Interviewer: What is the target?

Designer: It is 8-oxo-dGTP diphosphatase from Gammaproteobacteria, an enzyme that breaks down an oxidized nucleotide before it can enter DNA.

Interviewer: Its sequence is: MKQVDVAVGIIKRESQTYICKRPEDKHQGGLWEFPGGKIEVGESVAQALSRELHEEVAIRVHSTEEFMRIEHDYGDKHVCLHIHTVADFSGEPHGAEGQQGAWVDIAALNDYAFPEANVAIINKLLEQS

The binder is a nanobody that starts as: EVQLVESGGGLVQPGGSLTLSCAASGFTFKNLMMAWYRQAPGKKRELVAYISADGRTNYMKSVKGRFTISRDNAKNSVYLQMNSLRAEDTAVYYCAAPLLAPVGDYWGQGTLVTVSS

This is the structural model for those sequences.
Amino acid sequence: MKQVDVAVGIIKRESQTYICKRPEDKHQGGLWEFPGGKIEVGESVAQALSRELHEEVAIRVHSTEEFMRIEHDYGDKHVCLHIHTVADFSGEPHGAEGQQGAWVDIAALNDYAFPEANVAIINKLLEQS
Amino acid sequence: EVQLVESGGGLVQPGGSLTLSCAASGFTFKNLMMAWYRQAPGKKRELVAYISADGRTNYMKSVKGRFTISRDNAKNSVYLQMNSLRAEDTAVYYCAAPLLAPVGDYWGQGTLVTVSS
């Protein structure tokens, strides 16, 4: 069983978070997601988020804070999600890879369709708001 | 080995019905949302419907009220009941288990639905 470590960034500004929607003919097509990506060998979670968020949404991350950790077995792989909040960044997020993106109220996250793995993230965000 | 195998496609007249089935193996089916996508000739693939692990459903506007997605966790299967079919529903229909982008999705090979008089 392969181990995959994924960094997930909850980009926050006031009561809003930035989420992305991939085109329907790509991975997770038609669904929303928090931006992030695989943690590479030798990277910390913060380093992976800095690299991935610059690539995906064109921001420079200055620091991150640990928010939660989720493990899930998909049969052929074991995935660990390392979820950090990202409130200390510069630049304005936008879909640097051609994806749709939006600032959304955290209180309204249940109005958006996310993959199952993100449900626990959203529930924790809603409890803290 | 992860497999998603669609069945139930075929030729049907406008106004007719079909039920698509998707049998899943090689992963923990009950923990994942499942979705149907379709791709018409010359068009981009589009999300048709999804069903969450706990049974919540959603549909694209053009099929709402005509299509019903359901799942049977005991049989590791997801279904798409298609009623009141129209010519514009003609497409290859794919069963999918959407995951996070960096992990990848599980996809079936597709089943063709042709709606023609």
């Amino acid at each position: 069983m392969k181990q995959v470590d994924v960094a997930v960034g909850i980009i926050k500004r006031e009561s809003q978070t930035y989420i992305c929607k991939r085109p329907e003919d790509k991975h997770q097509g038609g669904l929303w997601e928090f931006p992030g990506g695989k943690i590479e060998v030798g990277e910390s979670v913060a380093q992976a988020l800095s690299r991935e968020l610059h690539e995906e949404v064109a921001i420079r991350v200055h620091s991150t804070e640990e928010f939660m950790r989720i493990e899930h077995d998909y049969g052929d792989k074991h995935v660990c999600l390392h979820i950090h909040t990202v409130a200390d960044f510069s630049g304005e997020p936008h879909g640097a890879e051609g994806q749709q993106g939006a600032w959304v109220d955290i209180a309204a996250l249940n109005d958006y369709a996310f993959p199952e793995a993100n449900v626990a993230i959203i529930n924790k965000l809603l409890e803290q708001s | 080995e992860v497999q998603l195998v669609e069945s139930g496609g075929g030729l049907v007249q406008p106004g007719g019905s079909l039920t698509l089935s998707c049998a899943a193996s090689g992963f923990t089916f009950k923990n994942l949302m499942m979705a149907w996508y379709r791709q018409a000739p010359g068009k981009k693939r589009e999300l048709v419907a999804y069903i969450s692990a706990d049974g919540r459903t959603n549909y694209m506007k053009s099929v709402k009220g005509r299509f019903t997605i359901s799942r049977d966790n005991a049989k590791n299967s997801v279904y798409l009941q298609m009623n009141s079919l129209r010519a514009e529903d003609t497409a290859v229909y794919y069963c999918a288990a959407p995951l996070l982008a960096p992990v990848g999705d599980y996809w079936g090979q597709g089943t063709l639905v042709t709606v023609s008089s």

Where does it sit?

Designer: The site includes target strand residues V4, V6, G37, K77, V79 and L81, loops carrying R22, L31, Y74, D76 and P115, and helical E116 and A117. The binder's CDR3 loop makes much of the contact, helped by CDR1, CDR2 and the framework. Numbering runs sequentially along each chain, without an antibody scheme. Every structure and binding outcome here is computed rather than measured.

Interviewer: Call the best design so far the reference, and build each mutant on it. What does F27->K + V103->D do?

Designer: Predicted binding is greatly reduced, and no reliable placement emerges. In the reference, F27 in CDR1 grazes target Y74, while V103 in CDR3 rests against target K77 and V79. Burying a charge beside that target valine may be costly, but either replacement could be responsible.

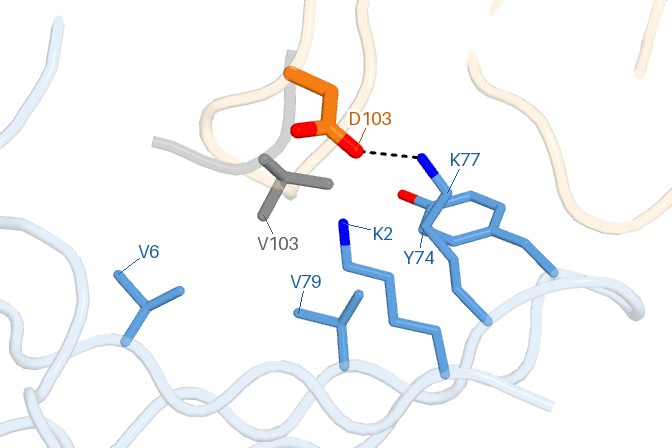
V103->D near target K77 and V79, with the old side chain gray, the new one orange and target residues blue. The close-ups each come from a single predicted structure, whose polar contacts are dashed; the description keeps to bonds found in a majority of the models.

Interviewer: What about P102->N, in CDR3?

Designer: Predicted binding is essentially unchanged. Proline lies against target V6 and G37. Asparagine keeps the glycine contact and hydrogen-bonds to the backbone of target G36, while binder A101 loses its backbone bond to target Q28. These may cancel out, and proline stays.

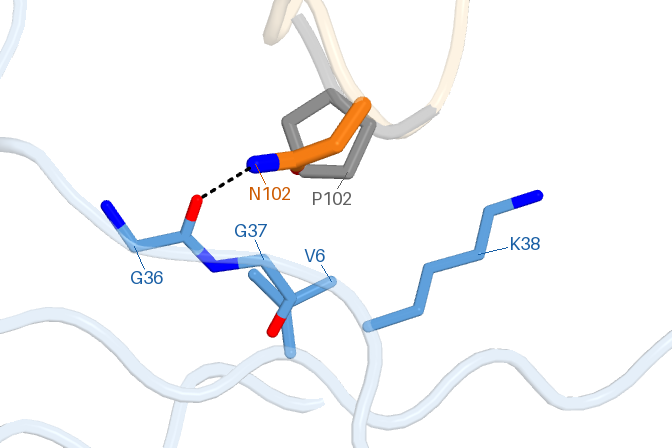
P102->N beside target V6, G36 and G37.

Interviewer: And S52->N, in CDR2?

Designer: Computed binding holds about level, so serine stays. It only brushes target E116, whereas asparagine hydrogen-bonds to it and binder M33 also gains contact there. The A101 bond to target Q28 again disappears. A new hydrogen bond may earn little when it displaces bonds to water.

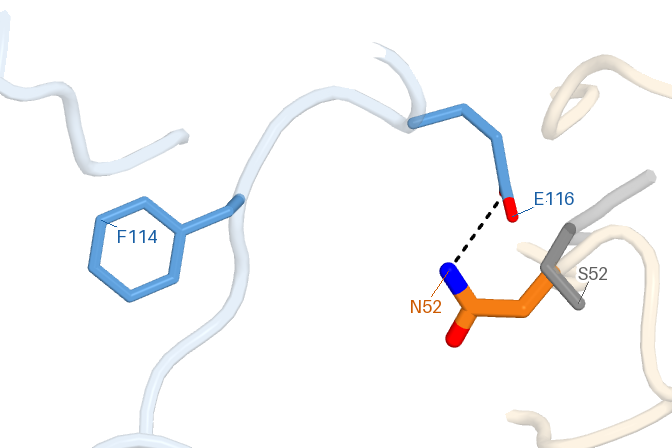
S52->N with target F114 and E116.

Interviewer: How does P98->I, in CDR3, fare?

Designer: It is predicted to boost binding greatly, and this mutant becomes the reference. Proline touches target L31; isoleucine reaches target P115 as well. Binder L100 gains contact with target E33 and P115, and the A101 backbone bonds to that glutamate. Binder M33 leaves target P115, and hydrogen bonds to target Q28 and G29 are lost. The branched hydrocarbon probably fills this nonpolar patch better, and removing proline may let the loop settle differently.

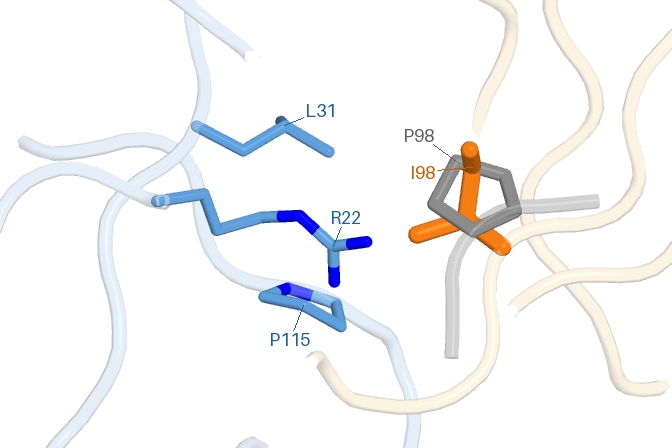
P98->I among target R22, L31 and P115.

Interviewer: With I98 in place, what comes of F29->I + P102->A?

Designer: Predicted binding stays about the same, and neither is kept. Position 29, in CDR1, has no lasting target contact with either side chain. Alanine at 102 meets target V6 and G37 as proline does, suggesting the ring is dispensable.

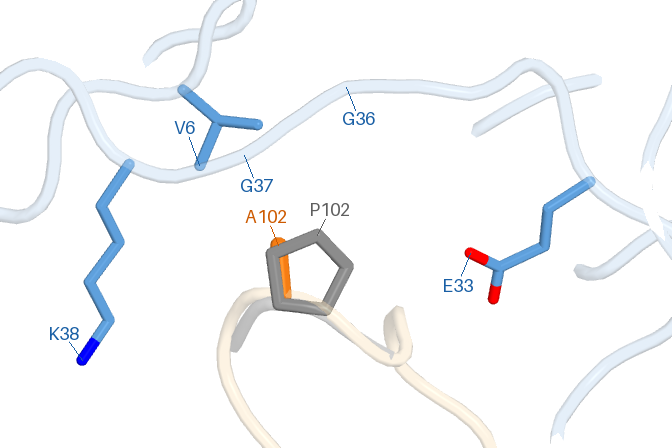
P102->A near target V6, E33 and G37.

Interviewer: What happens with N31->R + D105->W?

Designer: Computed binding goes down sharply. In the reference, D105 in CDR3 forms a salt bridge with target R22; tryptophan gives that up and leans on target L31. In CDR1, N31 skims target E116, while arginine hydrogen-bonds to target H72. The lost charge pair is a plausible cause, though the replacements are not separated.

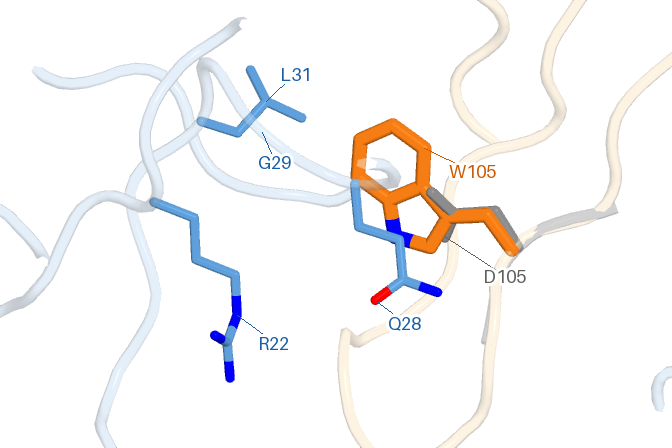
D105->W with target R22, Q28 and L31.

Interviewer: And Y106->N, at the end of CDR3?

Designer: Predicted binding is much weaker. Tyrosine lies against target Y74, D76 and K77, hydrogen-bonding to the backbone of the first and to the aspartate. Asparagine instead makes a backbone bond to target H27, and the binder shifts, losing its V2 contact with target D76 and its A53 contact with target E116. The ring and hydroxyl seem to help hold the orientation.

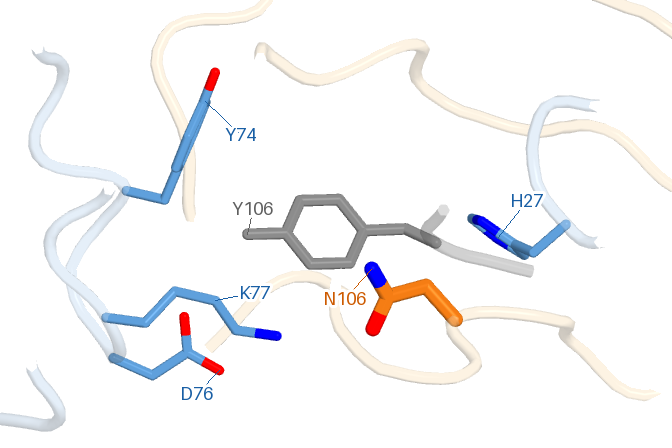
Y106->N with target H27, Y74, D76 and K77.

Interviewer: What does F29->I do alone?

Designer: It leaves predicted binding practically unchanged. Neither side chain steadily touches the target, and both are hydrophobic, which may explain the indifference. The reference keeps phenylalanine.

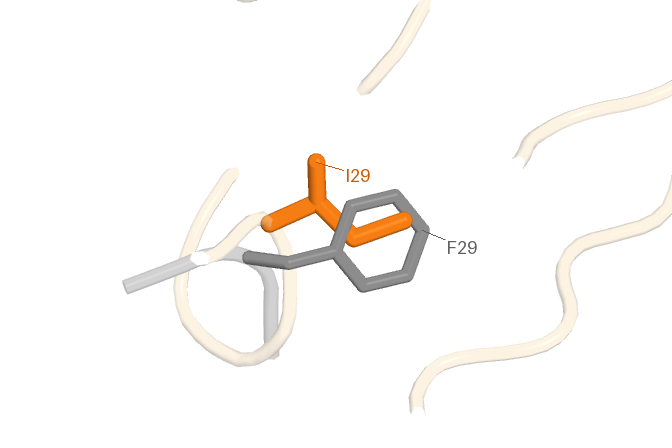
F29->I, with no target residue close enough to be drawn.

Interviewer: How about N31->K + D105->Y?

Designer: The pair is predicted to diminish binding substantially. Lysine finds no steady partner. Tyrosine rests against target R22 but cannot supply aspartate's negative charge. Binder L100 trades target E33 and P115 for target H72 and Y74, and binder D54 comes near the like-charged target E116. Suspicion again falls on the missing salt bridge, without isolating it.

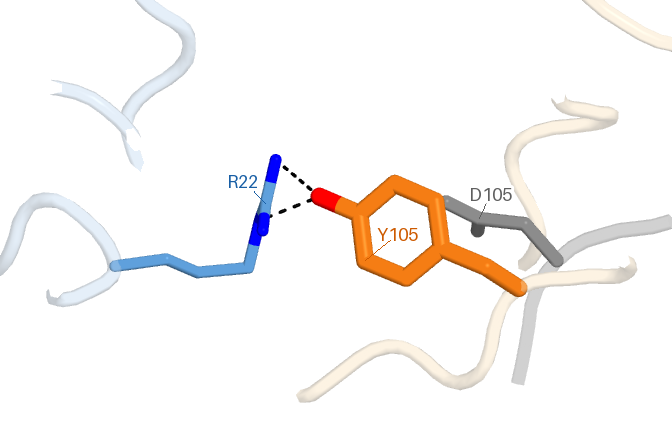
D105->Y beside target R22.

Interviewer: What about V103->I + D105->G, both in CDR3?

Designer: Predicted binding is far weaker. Isoleucine keeps target V79 and exchanges target K77 for target V4 and Y74. Glycine makes a backbone bond to target H27 but has no side chain for the salt bridge. Binder L100 and A101 lose the contacts that arrived with I98, so the loop may be rearranging in response to either replacement.

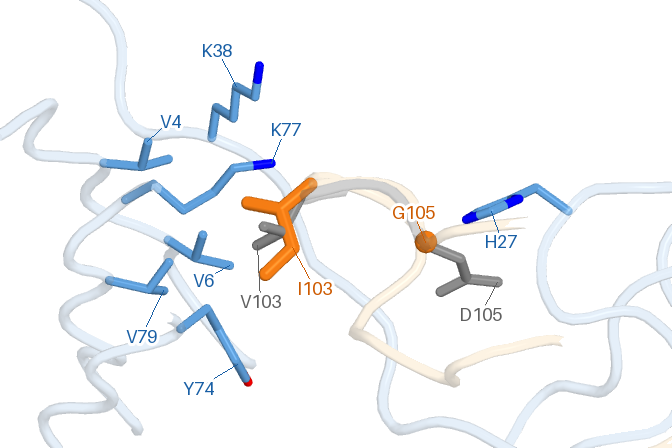
V103->I + D105->G with target V4, H27, Y74 and V79.

Interviewer: What does M33->E do in CDR1?

Designer: Computed binding drops steeply, leaving no dependable model of the complex. The reference methionine sits against target L31, which binder I98 also touches. A carboxylate probably suits that greasy patch poorly, since it must shed water without gaining a charged partner.

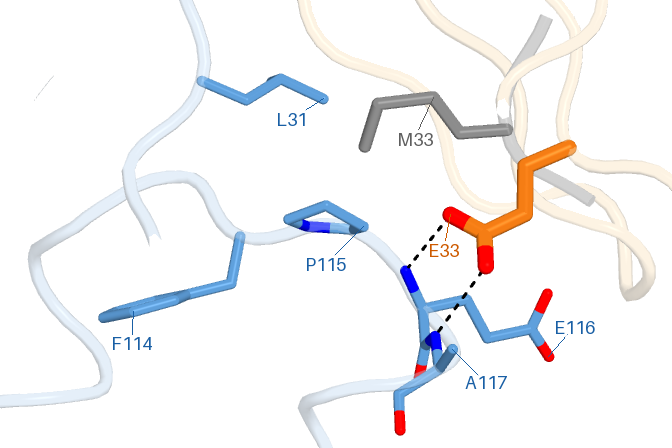
M33->E near target L31, P115 and E116.

Interviewer: And L99->H + V103->A, in CDR3?

Designer: Together they are predicted to weaken binding severely, and the binder's position becomes uncertain. L99 normally lies against target Y74, and V103 against target K77 and V79. Histidine is more polar and alanine smaller, so either could erode hydrophobic contact.

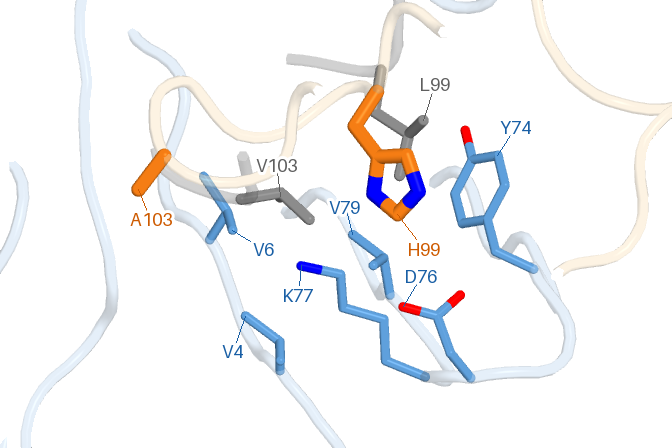
L99->H + V103->A with target Y74, K77 and V79.

Interviewer: What about L99->N by itself?

Designer: Predicted binding is heavily reduced. Asparagine still touches target Y74 and even hydrogen-bonds to it. However, binder Y106 loses its hold on that tyrosine, and binder L100 leaves target P115. Leucine's nonpolar bulk apparently supports its neighbors in a way the new bond cannot.

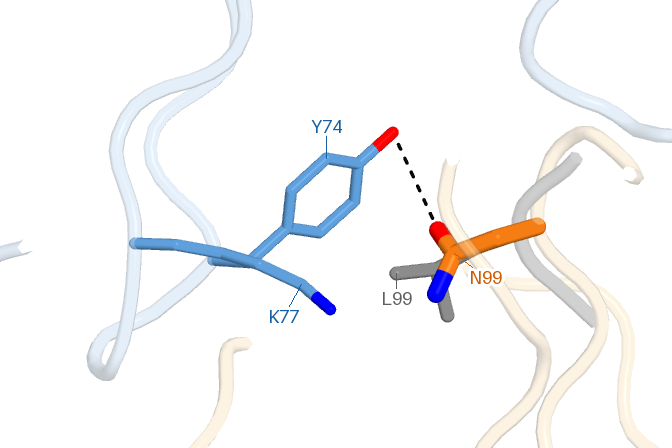
L99->N beside target Y74 and K77.

Interviewer: How does I98->H compare with the reference?

Designer: Computed binding goes down a long way. Histidine keeps target L31 and hydrogen-bonds to target R22, but misses target P115. Binder L100 also loses target E33, and Y106 no longer rests on target Y74. Proline misses P115 too, which supports the idea that this position suits a hydrophobic side chain spanning target L31 and P115.

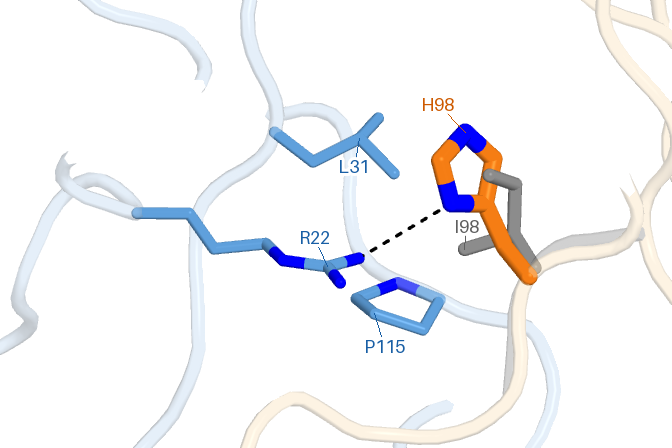
I98->H among target R22, L31 and P115.

Interviewer: What comes of N58->G + P102->A?

Designer: Predicted binding is improved, and both join I98 in the new reference. N58, in CDR2, hardly reaches target G29, and glycine has no steady contact. Alanine preserves proline's contacts with target V6 and G37, so the contacts do not explain the gain. Alanine's earlier neutral showing points toward glycine or the combination, but N58->G never appears alone.

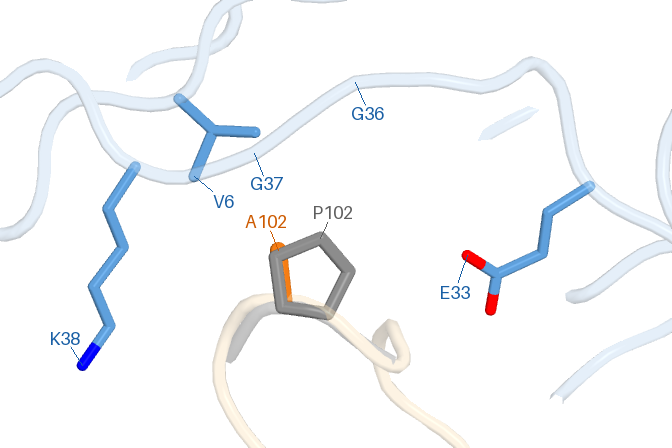
P102->A with target V6, G36 and G37.

Interviewer: From there, what does Y106->K do?

Designer: It is predicted to weaken binding. Lysine forms a salt bridge with target D76, but sits near the positive target K77 and gives up tyrosine's contacts with target Y74. As with asparagine, a polar substitute seems unable to replace the ring and hydroxyl.

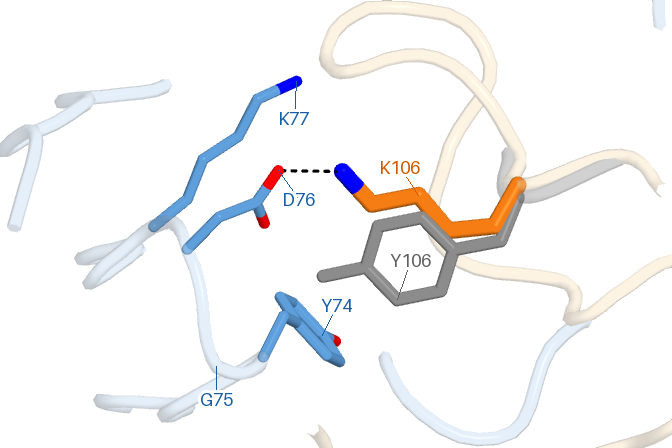
Y106->K near target Y74, D76 and K77.

Interviewer: And R56->L, in CDR2?

Designer: Predicted binding is effectively unchanged, so arginine stays. Neither residue holds a steady target contact. Binder Y106 picks up target K77, without evident benefit.

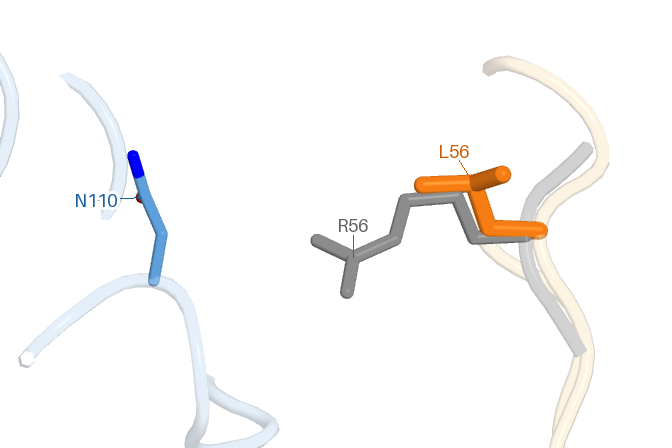
R56->L with target N110.

Interviewer: What happens with L99->Y?

Designer: Computed binding goes down. Where leucine touches target Y74, tyrosine also reaches target D76 and K77, hydrogen-bonding to the aspartate. Binder F27, T28 and M33 gain contacts too. Yet Y106 loses its grip on target Y74, just as with L99->N. The larger ring may compete with that neighbor, and leucine stays.

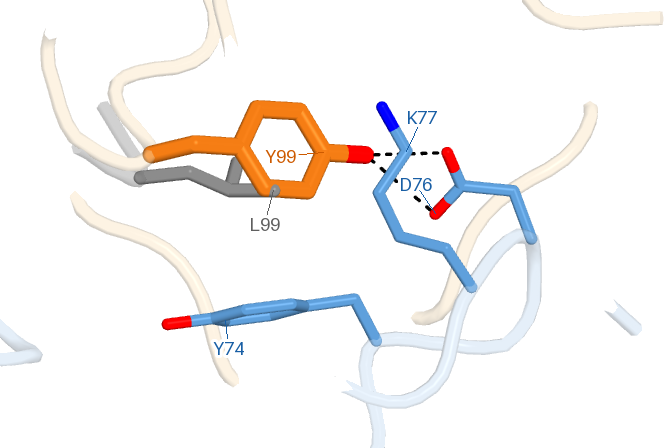
L99->Y beside target Y74, D76 and K77.

Interviewer: Which design is best overall?

Designer: The one carrying N58->G + P98->I + P102->A, whose predicted binding is much stronger than the starting design's, with a confidently modelled interface. Its sequence is: EVQLVESGGGLVQPGGSLTLSCAASGFTFKNLMMAWYRQAPGKKRELVAYISADGRTGYMKSVKGRFTISRDNAKNSVYLQMNSLRAEDTAVYYCAAILLAAVGDYWGQGTLVTVSS

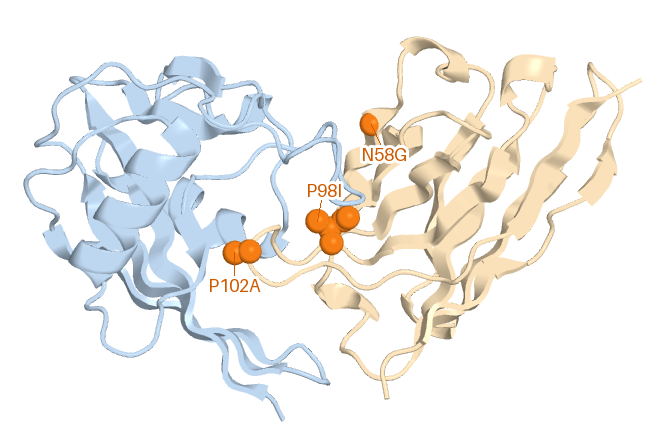
The whole final complex, with the target pale blue, the binder pale orange and the side chains that differ from the start as orange spheres.

Interviewer: So what does this target want from a binder?

Designer: The predictions favor a largely hydrophobic CDR3. That means isoleucine at 98 across target L31 and P115, leucine at 99 against target Y74, and tyrosine at 106 engaging target Y74 and D76, supported by nonpolar M33 from CDR1. They also appear to favor valine at 103 against target V4 and V79, and aspartate at 105 opposite target R22, although that evidence comes only from paired replacements. Binder L100 contacts target L81 and A117 but is never varied.

Binder positions 29, 52, 56 and 102 tolerate the replacements tried, and glycine at 58 is favored alongside alanine at 102. The predictions argue against putting charged or polar groups on the hydrophobic contacts, removing the acid at 105, or gaining a hydrogen bond at the cost of a neighbor's fit.